Designing a nanobody against quinol monooxygenase YgiN

The target was quinol monooxygenase YgiN from Roseobacteraceae: MYKFIITIDCQPGTRDRILAQAPEAQAATRAEPGCIAYDFYTCTDNPDRLVFVESWKDEAAHAFHMRQAHTQRFIAHHEQFHDRLTFETINVAST

The starting nanobody, numbered sequentially along its chain: EVQLVESGGGLVQPGGSLRLSCAASGSISSIYWMAWYRQAPGKGRELVAGINYFGDTIYADSVKGRFTISRDNAKNTLYLQMNSLRPEDTAVYYCAFMPFDPEDREYHAYWGQGTLVTVSS

Predicted starting complex, target first:
Amino acid sequence: MYKFIITIDCQPGTRDRILAQAPEAQAATRAEPGCIAYDFYTCTDNPDRLVFVESWKDEAAHAFHMRQAHTQRFIAHHEQFHDRLTFETINVAST
Amino acid sequence: EVQLVESGGGLVQPGGSLRLSCAASGSISSIYWMAWYRQAPGKGRELVAGINYFGDTIYADSVKGRFTISRDNAKNTLYLQMNSLRPEDTAVYYCAFMPFDPEDREYHAYWGQGTLVTVSS
């Protein structure tokens, strides 16, 4: 399993403009082979913070996702409303 | 720090061609996503074309078949070839790069200052 968290600190007042595309982005992504989860979260007390939690079967499934046109369109949409995002890979030990 | 410089804008007649360039001050070879946007007077900014690290491209429907985005990693430059220009293509065109900073583990969006394209007879 390949899992990670993306945090976007949006420019003031812009989070809802990103969220307006979330239903489409989630539907297209969840339909991809190897997508386990693709979920958007908001911070309850920070109106400018958006968090994506993504789980993929493996790294190849995520690489496929990064080549899809819907992924590129969503990136093009949200990059207009932030100066940076943070990417954190979560390593889960198998037992 | 990356600095972006656009060039190639200008006045052109309908049906004409222009080639926009966006030169980066640093290497673009590891940059995942690069794109051209445009903003006409009184309008919101819109995506024109984008290209990722793999060479996959997307285009706005209004420019598909007329514009071509490309990148030259050796020259650290992003290009937009604009053919069959129309008056509705008149706008300020901006390039954008989103390089990864391994020290901060962050992607940073950098924007150029814009280059004006005017399509008028």
């Amino acid at each position: 399993m390949y899992k990670f968290i993306i945090t976007i600190d949006c420019q003031p007042g812009t989070r809802d403009r990103i969220l307006a595309q979330a239903p489409e982005a989630q539907a297209a992504t969840r339909a991809e082979p190897g997508c386990i989860a693709y979920d958007f979260y908001t911070c309850t007390d920070n109106p400018d913070r958006l968090v994506f939690v993504e789980s993929w079967k493996d790294e190849a499934a995520h690489a496929f996702h990064m080549r899809q046109a819907h992924t590129q369109r969503f990136i093009a949409h949200h990059e207009q409303f932030h100066d940076r995002l943070t990417f954190e890979t979560i390593n889960v030990a198998s037992t | 720090e990356v600095q972006l410089v656009e060039s190639g804008g200008g006045l052109v007649q309908p049906g004409g061609s222009l080639r926009l360039s966006c030169a980066a001050s640093g290497s673009i070879s590891s940059i995942y996503w690069m794109a051209w946007y445009r903003q006409a007077p009184g309008k919101g900014r819109e995506l024109v074309a984008g290209i990722n690290y793999f060479g996959d491209t997307i285009y706005a429907d209004s420019v598909k078949g007329r514009f071509t985005i490309s990148r030259d990693n050796a020259k650290n430059t992003l290009y937009l070839q604009m053919n069959s220009l129309r008056p509705e293509d008149t706008a300020v065109y901006y390039c954008a790069f989103m390089p990864f900073d391994p020290e901060d583990r962050e992607y940073h969006a950098y924007w150029g200052q814009g280059t004006l394209v005017t399509v008028s007879s």

All structures and effects on binding described here were computed, and none was measured in an experiment.

1. The first variant made the substitution N52->D in the binder's CDR2. Of the two, the parent sequence was by far the better predicted binder. N52 had only grazed the target's M66, R67 and Q72, yet with aspartate there the complex could not be modelled reliably. Such light contacts did little to explain the loss, though a charge may have been costly in a partly enclosed spot.

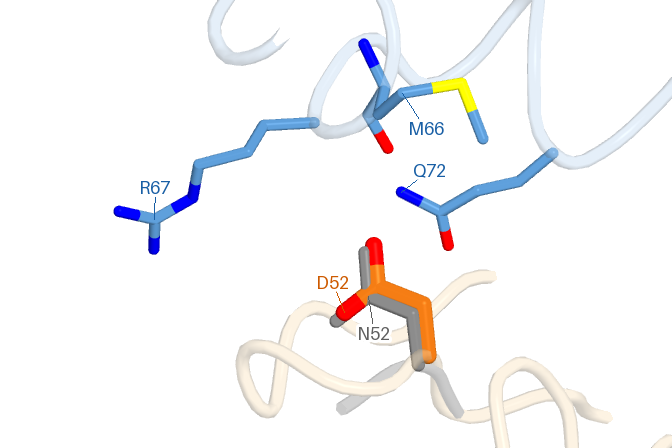
N52->D overlaid on the parent's pose near the target's M66, R67 and Q72, with the old side chain gray, the new one orange and target residues blue. Here and below, any dashes link polar atoms that lie close in one sampled model; the discussion ignores those that don't recur across predictions.

2. Next, N52->D was combined with F54->D and D56->F in CDR2 and R105->I in CDR3. For binding the target, this set was predicted to be far inferior to the parent sequence. F54 had rested against the target's R67, D56 had formed a salt bridge with it, and R105 had made a backbone hydrogen bond with the target's F87. No dependable pose emerged, and since N52->D was damaging alone, the other substitutions could not be judged.

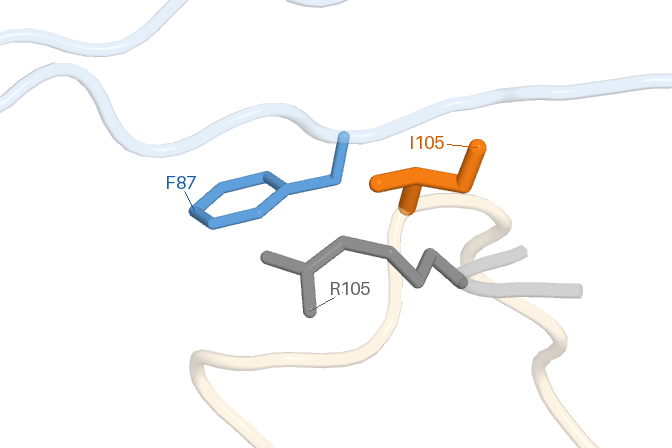
R105->I beside the target's F87.

3. This variant paired Y32->L in CDR1 with E103->D, R105->P and E106->R in CDR3. It was dropped as a weaker predicted binder, and its placement was uncertain. Y32 had hydrogen-bonded to the backbone of the target's M66, while E103 had no steady contact. Proline lacks the backbone NH often used in strand pairing, and arginine at 106 would put a positive charge where glutamate had paired with the target's R84. Either could have contributed.

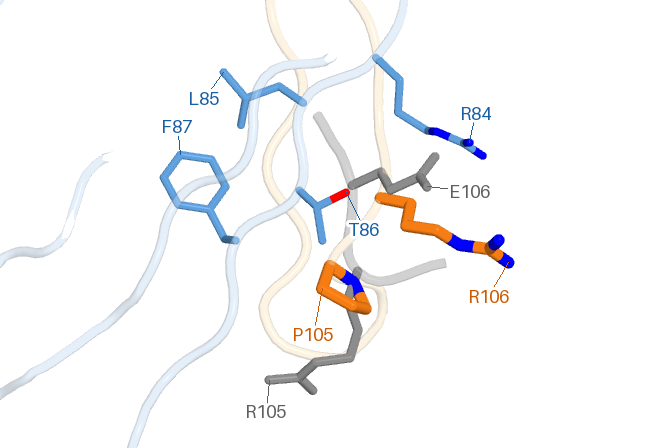
R105->P and E106->R along the target's R84, L85, T86 and F87.

4. F54->W and I58->P in CDR2 came together with M98->Y and Y107->F in CDR3. The prediction was that they greatly weakened binding. The original residues had touched the target at R67 (F54), at A69, Q72 and R73 (I58), at E79 (M98) and at L85 (Y107). The variant found no convincing pose. Larger rings or a proline-constrained backbone might have spoiled the fit, but no single cause could be picked out.

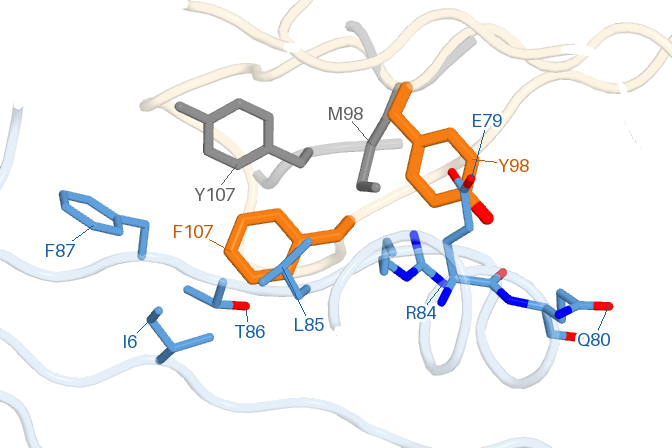
Y107->F and M98->Y overlaid on the parent's pose near the target's E79, Q80 and R84 to F87.

5. I58->K was then tried alone. Predicted affinity fell far below that of the parent sequence. The isoleucine had lain against A69, Q72 and R73 on a target helix, whereas the lysine variant could not be placed with confidence. A flexible, charged chain was probably a poor replacement for a compact hydrophobic one.

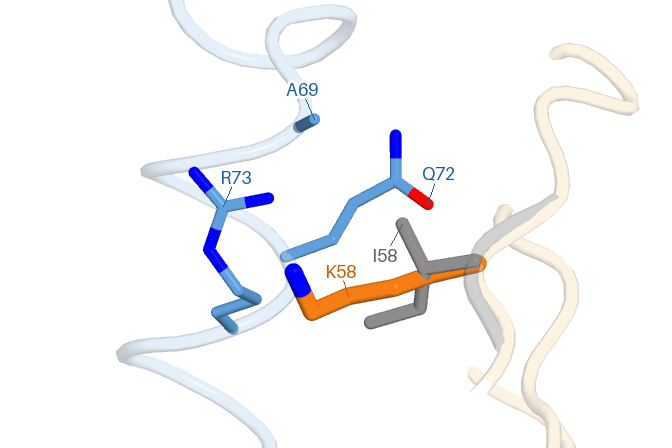
I58->K overlaid on the parent's pose at the target's A69, Q72 and R73.

6. N52->Q kept the amide in CDR2 and lengthened it by a carbon. Between this variant and the parent sequence, the parent was expected to bind much better. No reliable complex was obtained, so charge alone could not account for the sensitivity of position 52. The spot beside the target's M66, R67 and Q72 seemed to need both the size and the neutral amide of asparagine.

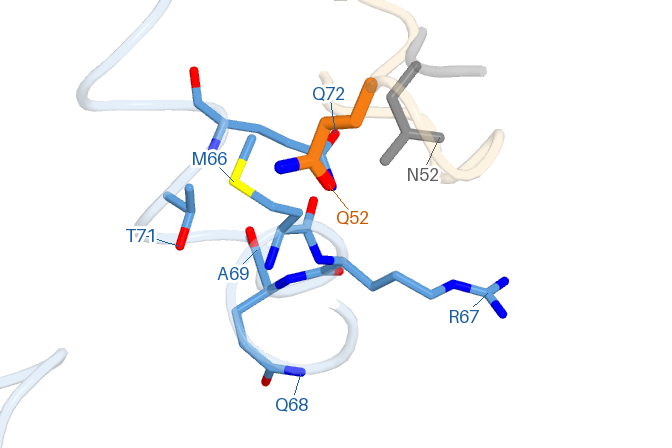
N52->Q overlaid on the parent's pose among the target's M66 to A69, T71 and Q72.

7. I58->D put a negative charge near the target's R73. In the model, this made the binder far inferior to the parent sequence, again without a trustworthy pose. With both charges faring badly, the likelier explanation was that the target's A69 and the hydrocarbon portions of Q72 and R73 favored a nonpolar partner.

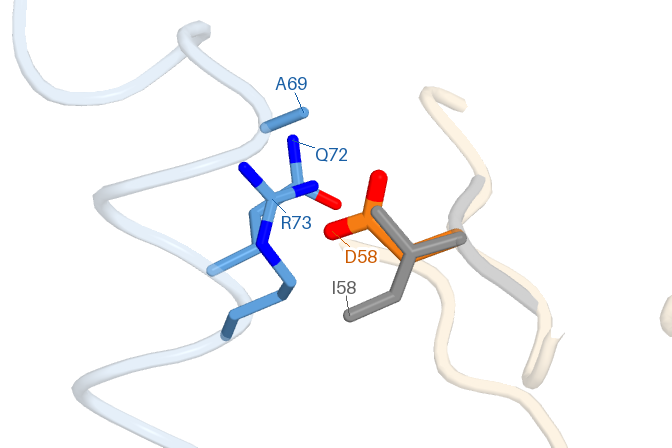
I58->D overlaid on the parent's pose at the target's A69, Q72 and R73.

8. A109->R placed a long, basic side chain in CDR3. The variant brought no real gain or loss in predicted binding, and the parent sequence stayed. Arginine kept alanine's backbone hydrogen bond to the target's D83, and added a salt bridge to E79 and hydrogen bonds to the backbone of E79 and H82. Meanwhile the binder's M98 shifted from the target's E79 to R84 and L85, Y37 stopped packing against the target's A76, and I58 lost the target's A69. These rearrangements may have cancelled the benefit.

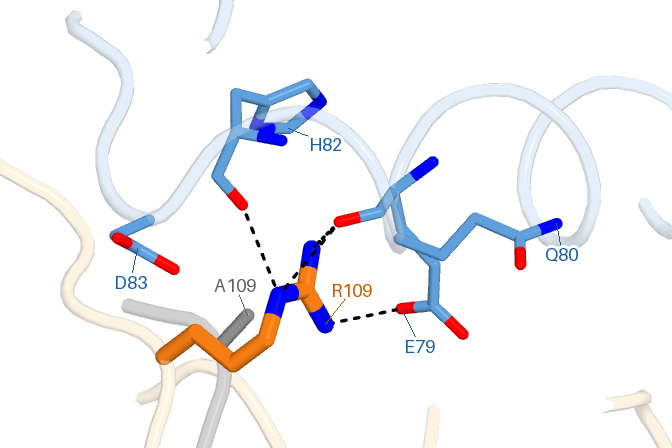
A109->R with the target's E79, Q80, H82 and D83.

9. R105->F and E106->Q changed neighboring CDR3 residues. Together they were expected to weaken binding sharply, and the binding mode was left unresolved. In the parent, R105 had bonded to the target's F87 through its backbone, and E106 had touched the target's T86 and formed a salt bridge with R84. Neutral glutamine could not keep that charge pair, a plausible cause, although the phenylalanine might also have interfered.

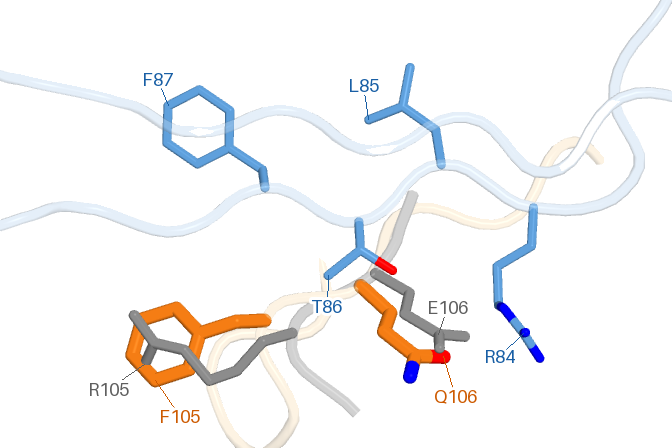
R105->F and E106->Q along the target's R84 to F87.

10. F54->L and D56->Q altered the CDR2 residues that met the target's R67. Computed affinity was greatly diminished relative to the parent sequence, with no credible pose. An aromatic ring can lie against arginine while a carboxylate balances its charge, and this variant gave up both.

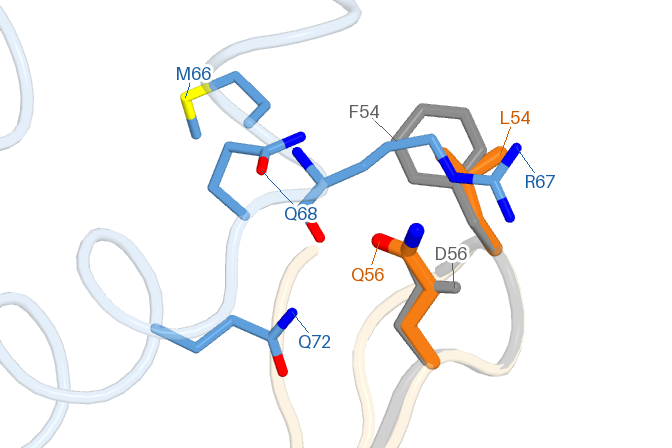
D56->Q and F54->L overlaid on the parent's pose near the target's M66, R67, Q68 and Q72.

11. A109->T introduced a small hydroxyl-bearing side chain into CDR3. Of the two, the variant was the better predicted binder, and it became the parent sequence. Where alanine had contacted the target's D83, threonine leaned on the target's E79 and hydrogen-bonded to it. The binder's H108 traded packing on the target's R84 for a hydrogen bond to the D83 backbone, and M98 reached the target's I75. Threonine perhaps succeeded by engaging E79 without arginine's bulk.

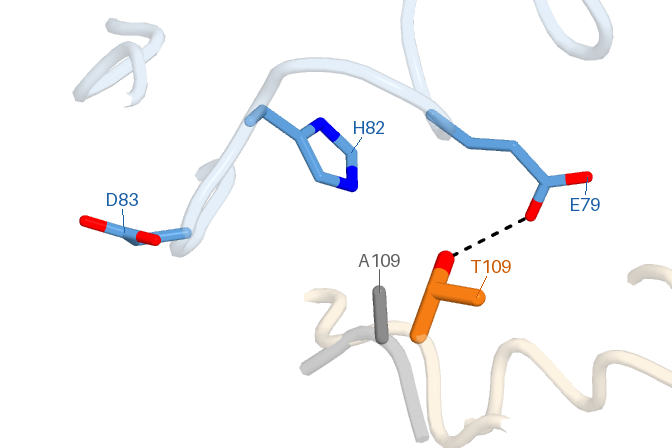
A109->T with the target's E79, H82 and D83.

12. F54->Y added a hydroxyl to the CDR2 ring. This left the binder on par with the parent sequence in predicted binding, so it was not kept. Tyrosine sat against the target's R67 just as phenylalanine had, and the hydroxyl apparently added little.

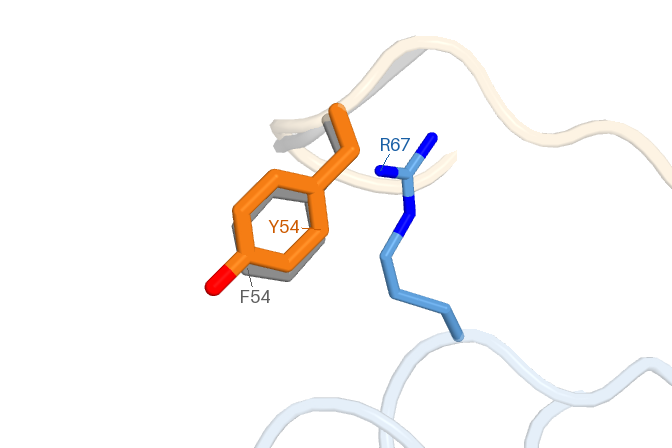
F54->Y beside the target's R67.

13. Y32->I in CDR1 was combined with D104->T in CDR3. This variant was a keeper, predicted to bind better, and it became the parent sequence. Y32 had touched the target's M66 and I75 and hydrogen-bonded to the M66 backbone, while isoleucine made no lasting contact. Position 104 had none before or after. Elsewhere, the binder's T109 gained a backbone hydrogen bond to the target's H82, and M98 left the target's I75. The contacts did not readily explain the improvement, and neither substitution could be credited alone.

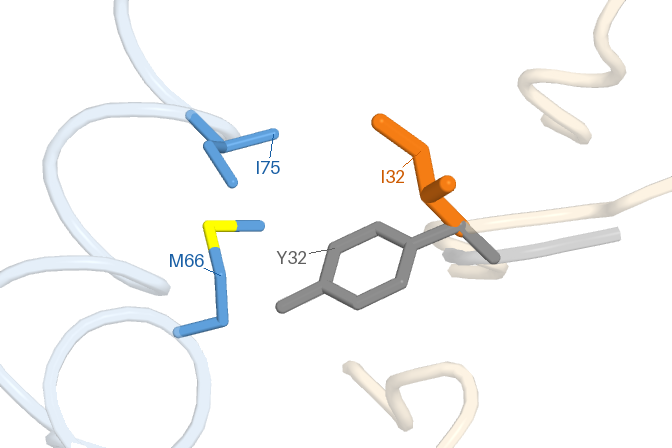
Y32->I near the target's M66 and I75.

14. D56->T removed the CDR2 carboxylate with no other change. The model suggested that it weakened binding severely and offered no reliable pose. Aspartate had both packed against the target's R67 and formed a salt bridge with it. The result pointed to that charge pair as an anchor, consistent with the earlier variants that replaced D56.

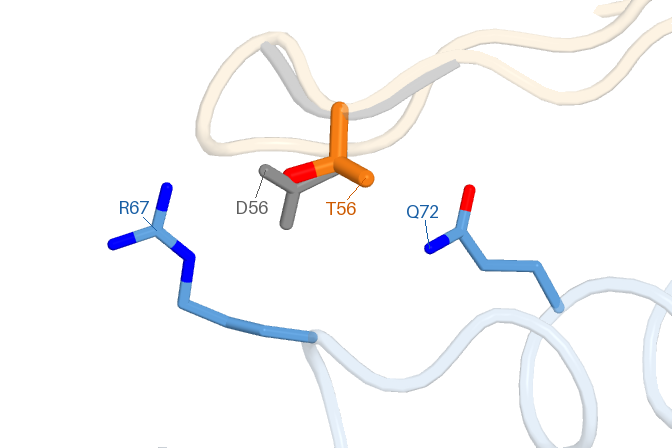
D56->T overlaid on the parent's pose near the target's R67 and Q72.

15. I32->Y restored the CDR1 tyrosine, alongside P99->A, F100->P and T109->G in CDR3. Predicted affinity dropped far below that of the parent sequence. Y32 again touched the target's M66 and I75, and Y107 reached the target's F87, but glycine lost threonine's hydrogen bonds to the target's E79 and H82. The binder's E106 also lost its salt bridge to R84, and H108 its bond to the D83 backbone. Positions 99 and 100 had no steady contact in either design, so moving the proline may have helped unsettle the loop from within.

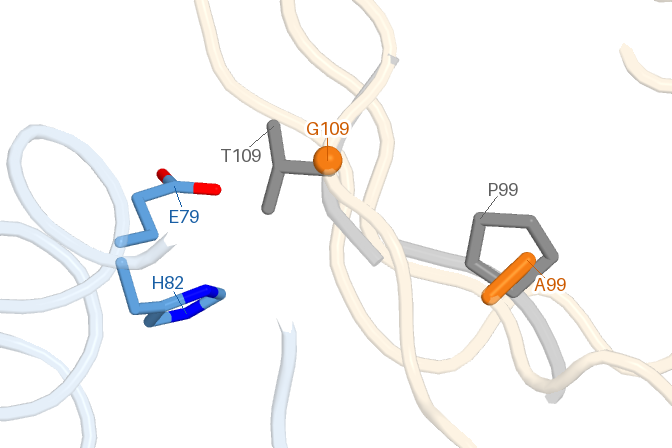
T109->G and P99->A near the target's E79 and H82.

16. W33->L in CDR1 was paired with R105->N in CDR3. Compared with this variant, the parent sequence was the better predicted binder. Tryptophan had covered the target's Q72, I75 and A76 and hydrogen-bonded to E79, whereas leucine kept only I75 and A76. The binder's T109 also lost its hydrogen bond to E79 and its backbone bond to H82, despite new contacts from I32 to the target's I75 and from Y59 to its R73. Position 105 only brushed the target in either design, making the missing indole the likelier cause.

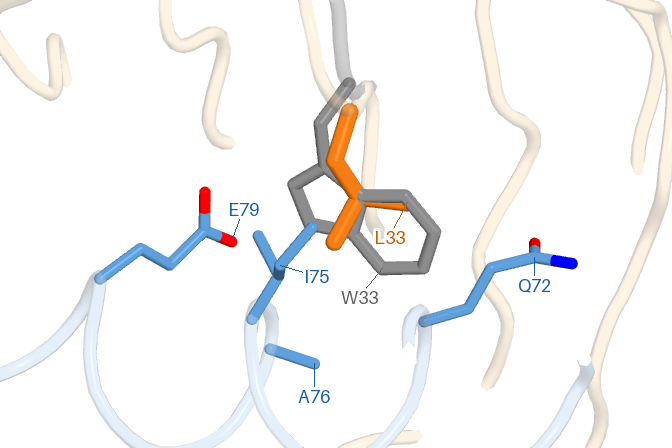
W33->L against the target's Q72, I75, A76 and E79.

17. F54->Y in CDR2 was joined by M98->L, R105->N and Y107->F in CDR3. For binding the target, the combination was predicted to be superior to the parent sequence, and it was kept. Y54 stayed against the target's R67, while L98 only skimmed the target's I75, E79 and H82, the last two of which methionine had packed against. N105 recovered the backbone hydrogen bond to the target's F87. F107 kept its backbone bond to the target's L85 and lay against both L85 and F87, and Y37 regained packing on the target's A76. A closer fit along the target's strand may explain the gain, but it belonged to the set as a whole.

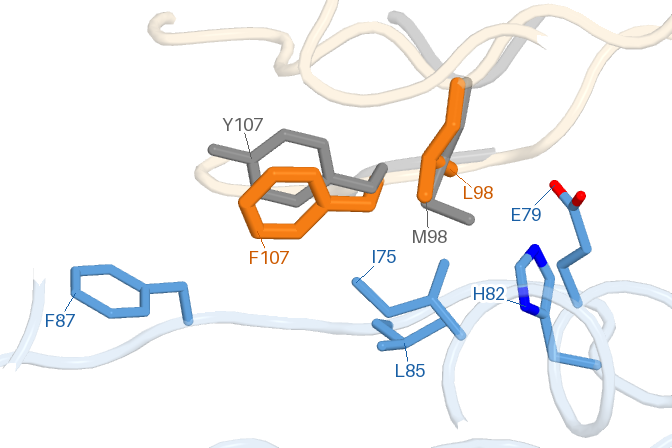
Y107->F and M98->L with the target's I75, E79, H82, L85 and F87.

That variant was the best overall and was predicted to bind far better than the start, with a confidently modelled interface. It carried Y32->I, F54->Y, M98->L, D104->T, R105->N, Y107->F and A109->T.

Its sequence was: EVQLVESGGGLVQPGGSLRLSCAASGSISSIIWMAWYRQAPGKGRELVAGINYYGDTIYADSVKGRFTISRDNAKNTLYLQMNSLRPEDTAVYYCAFLPFDPETNEFHTYWGQGTLVTVSS

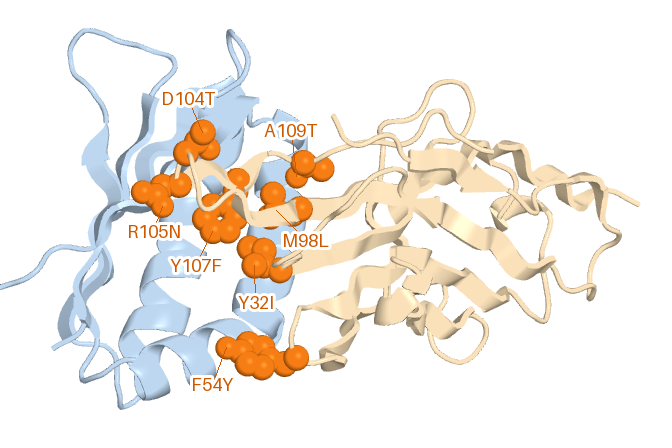
The final complex, with the target pale blue, the binder pale orange and side chains that differ from the start as orange spheres.

The predictions favored a binder that held both the target's helical surface and the adjoining strand. On the helical side, the target's R67 wanted aspartate at binder position 56, with either phenylalanine or tyrosine at 54. The binder's N52, finally hydrogen-bonded to the target's M66 backbone, was best left alone, and hydrophobic I58 suited the target's A69, Q72 and R73. The large ring of W33 spanned the target's Q72, I75 and A76 and bonded to E79. Framework residues Y37, R45, L47 and W111 added support around the target's A76, E79 and Q80.

Along the strand, the favored design paired its backbone at 105 and 107 with the target's F87 and L85. It offered an acid at 106 for the target's R84, an aromatic ring at 107 for L85 and F87, and a small hydroxyl at 109 for E79 and H82. The clearest things to avoid were a charge at 58, aspartate or glutamine at 52, and loss of the acid at 56. Shrinking W33, neutralizing or reversing E106, and moving prolines or adding glycine in CDR3 also looked unfavorable, though these were only tried in combinations.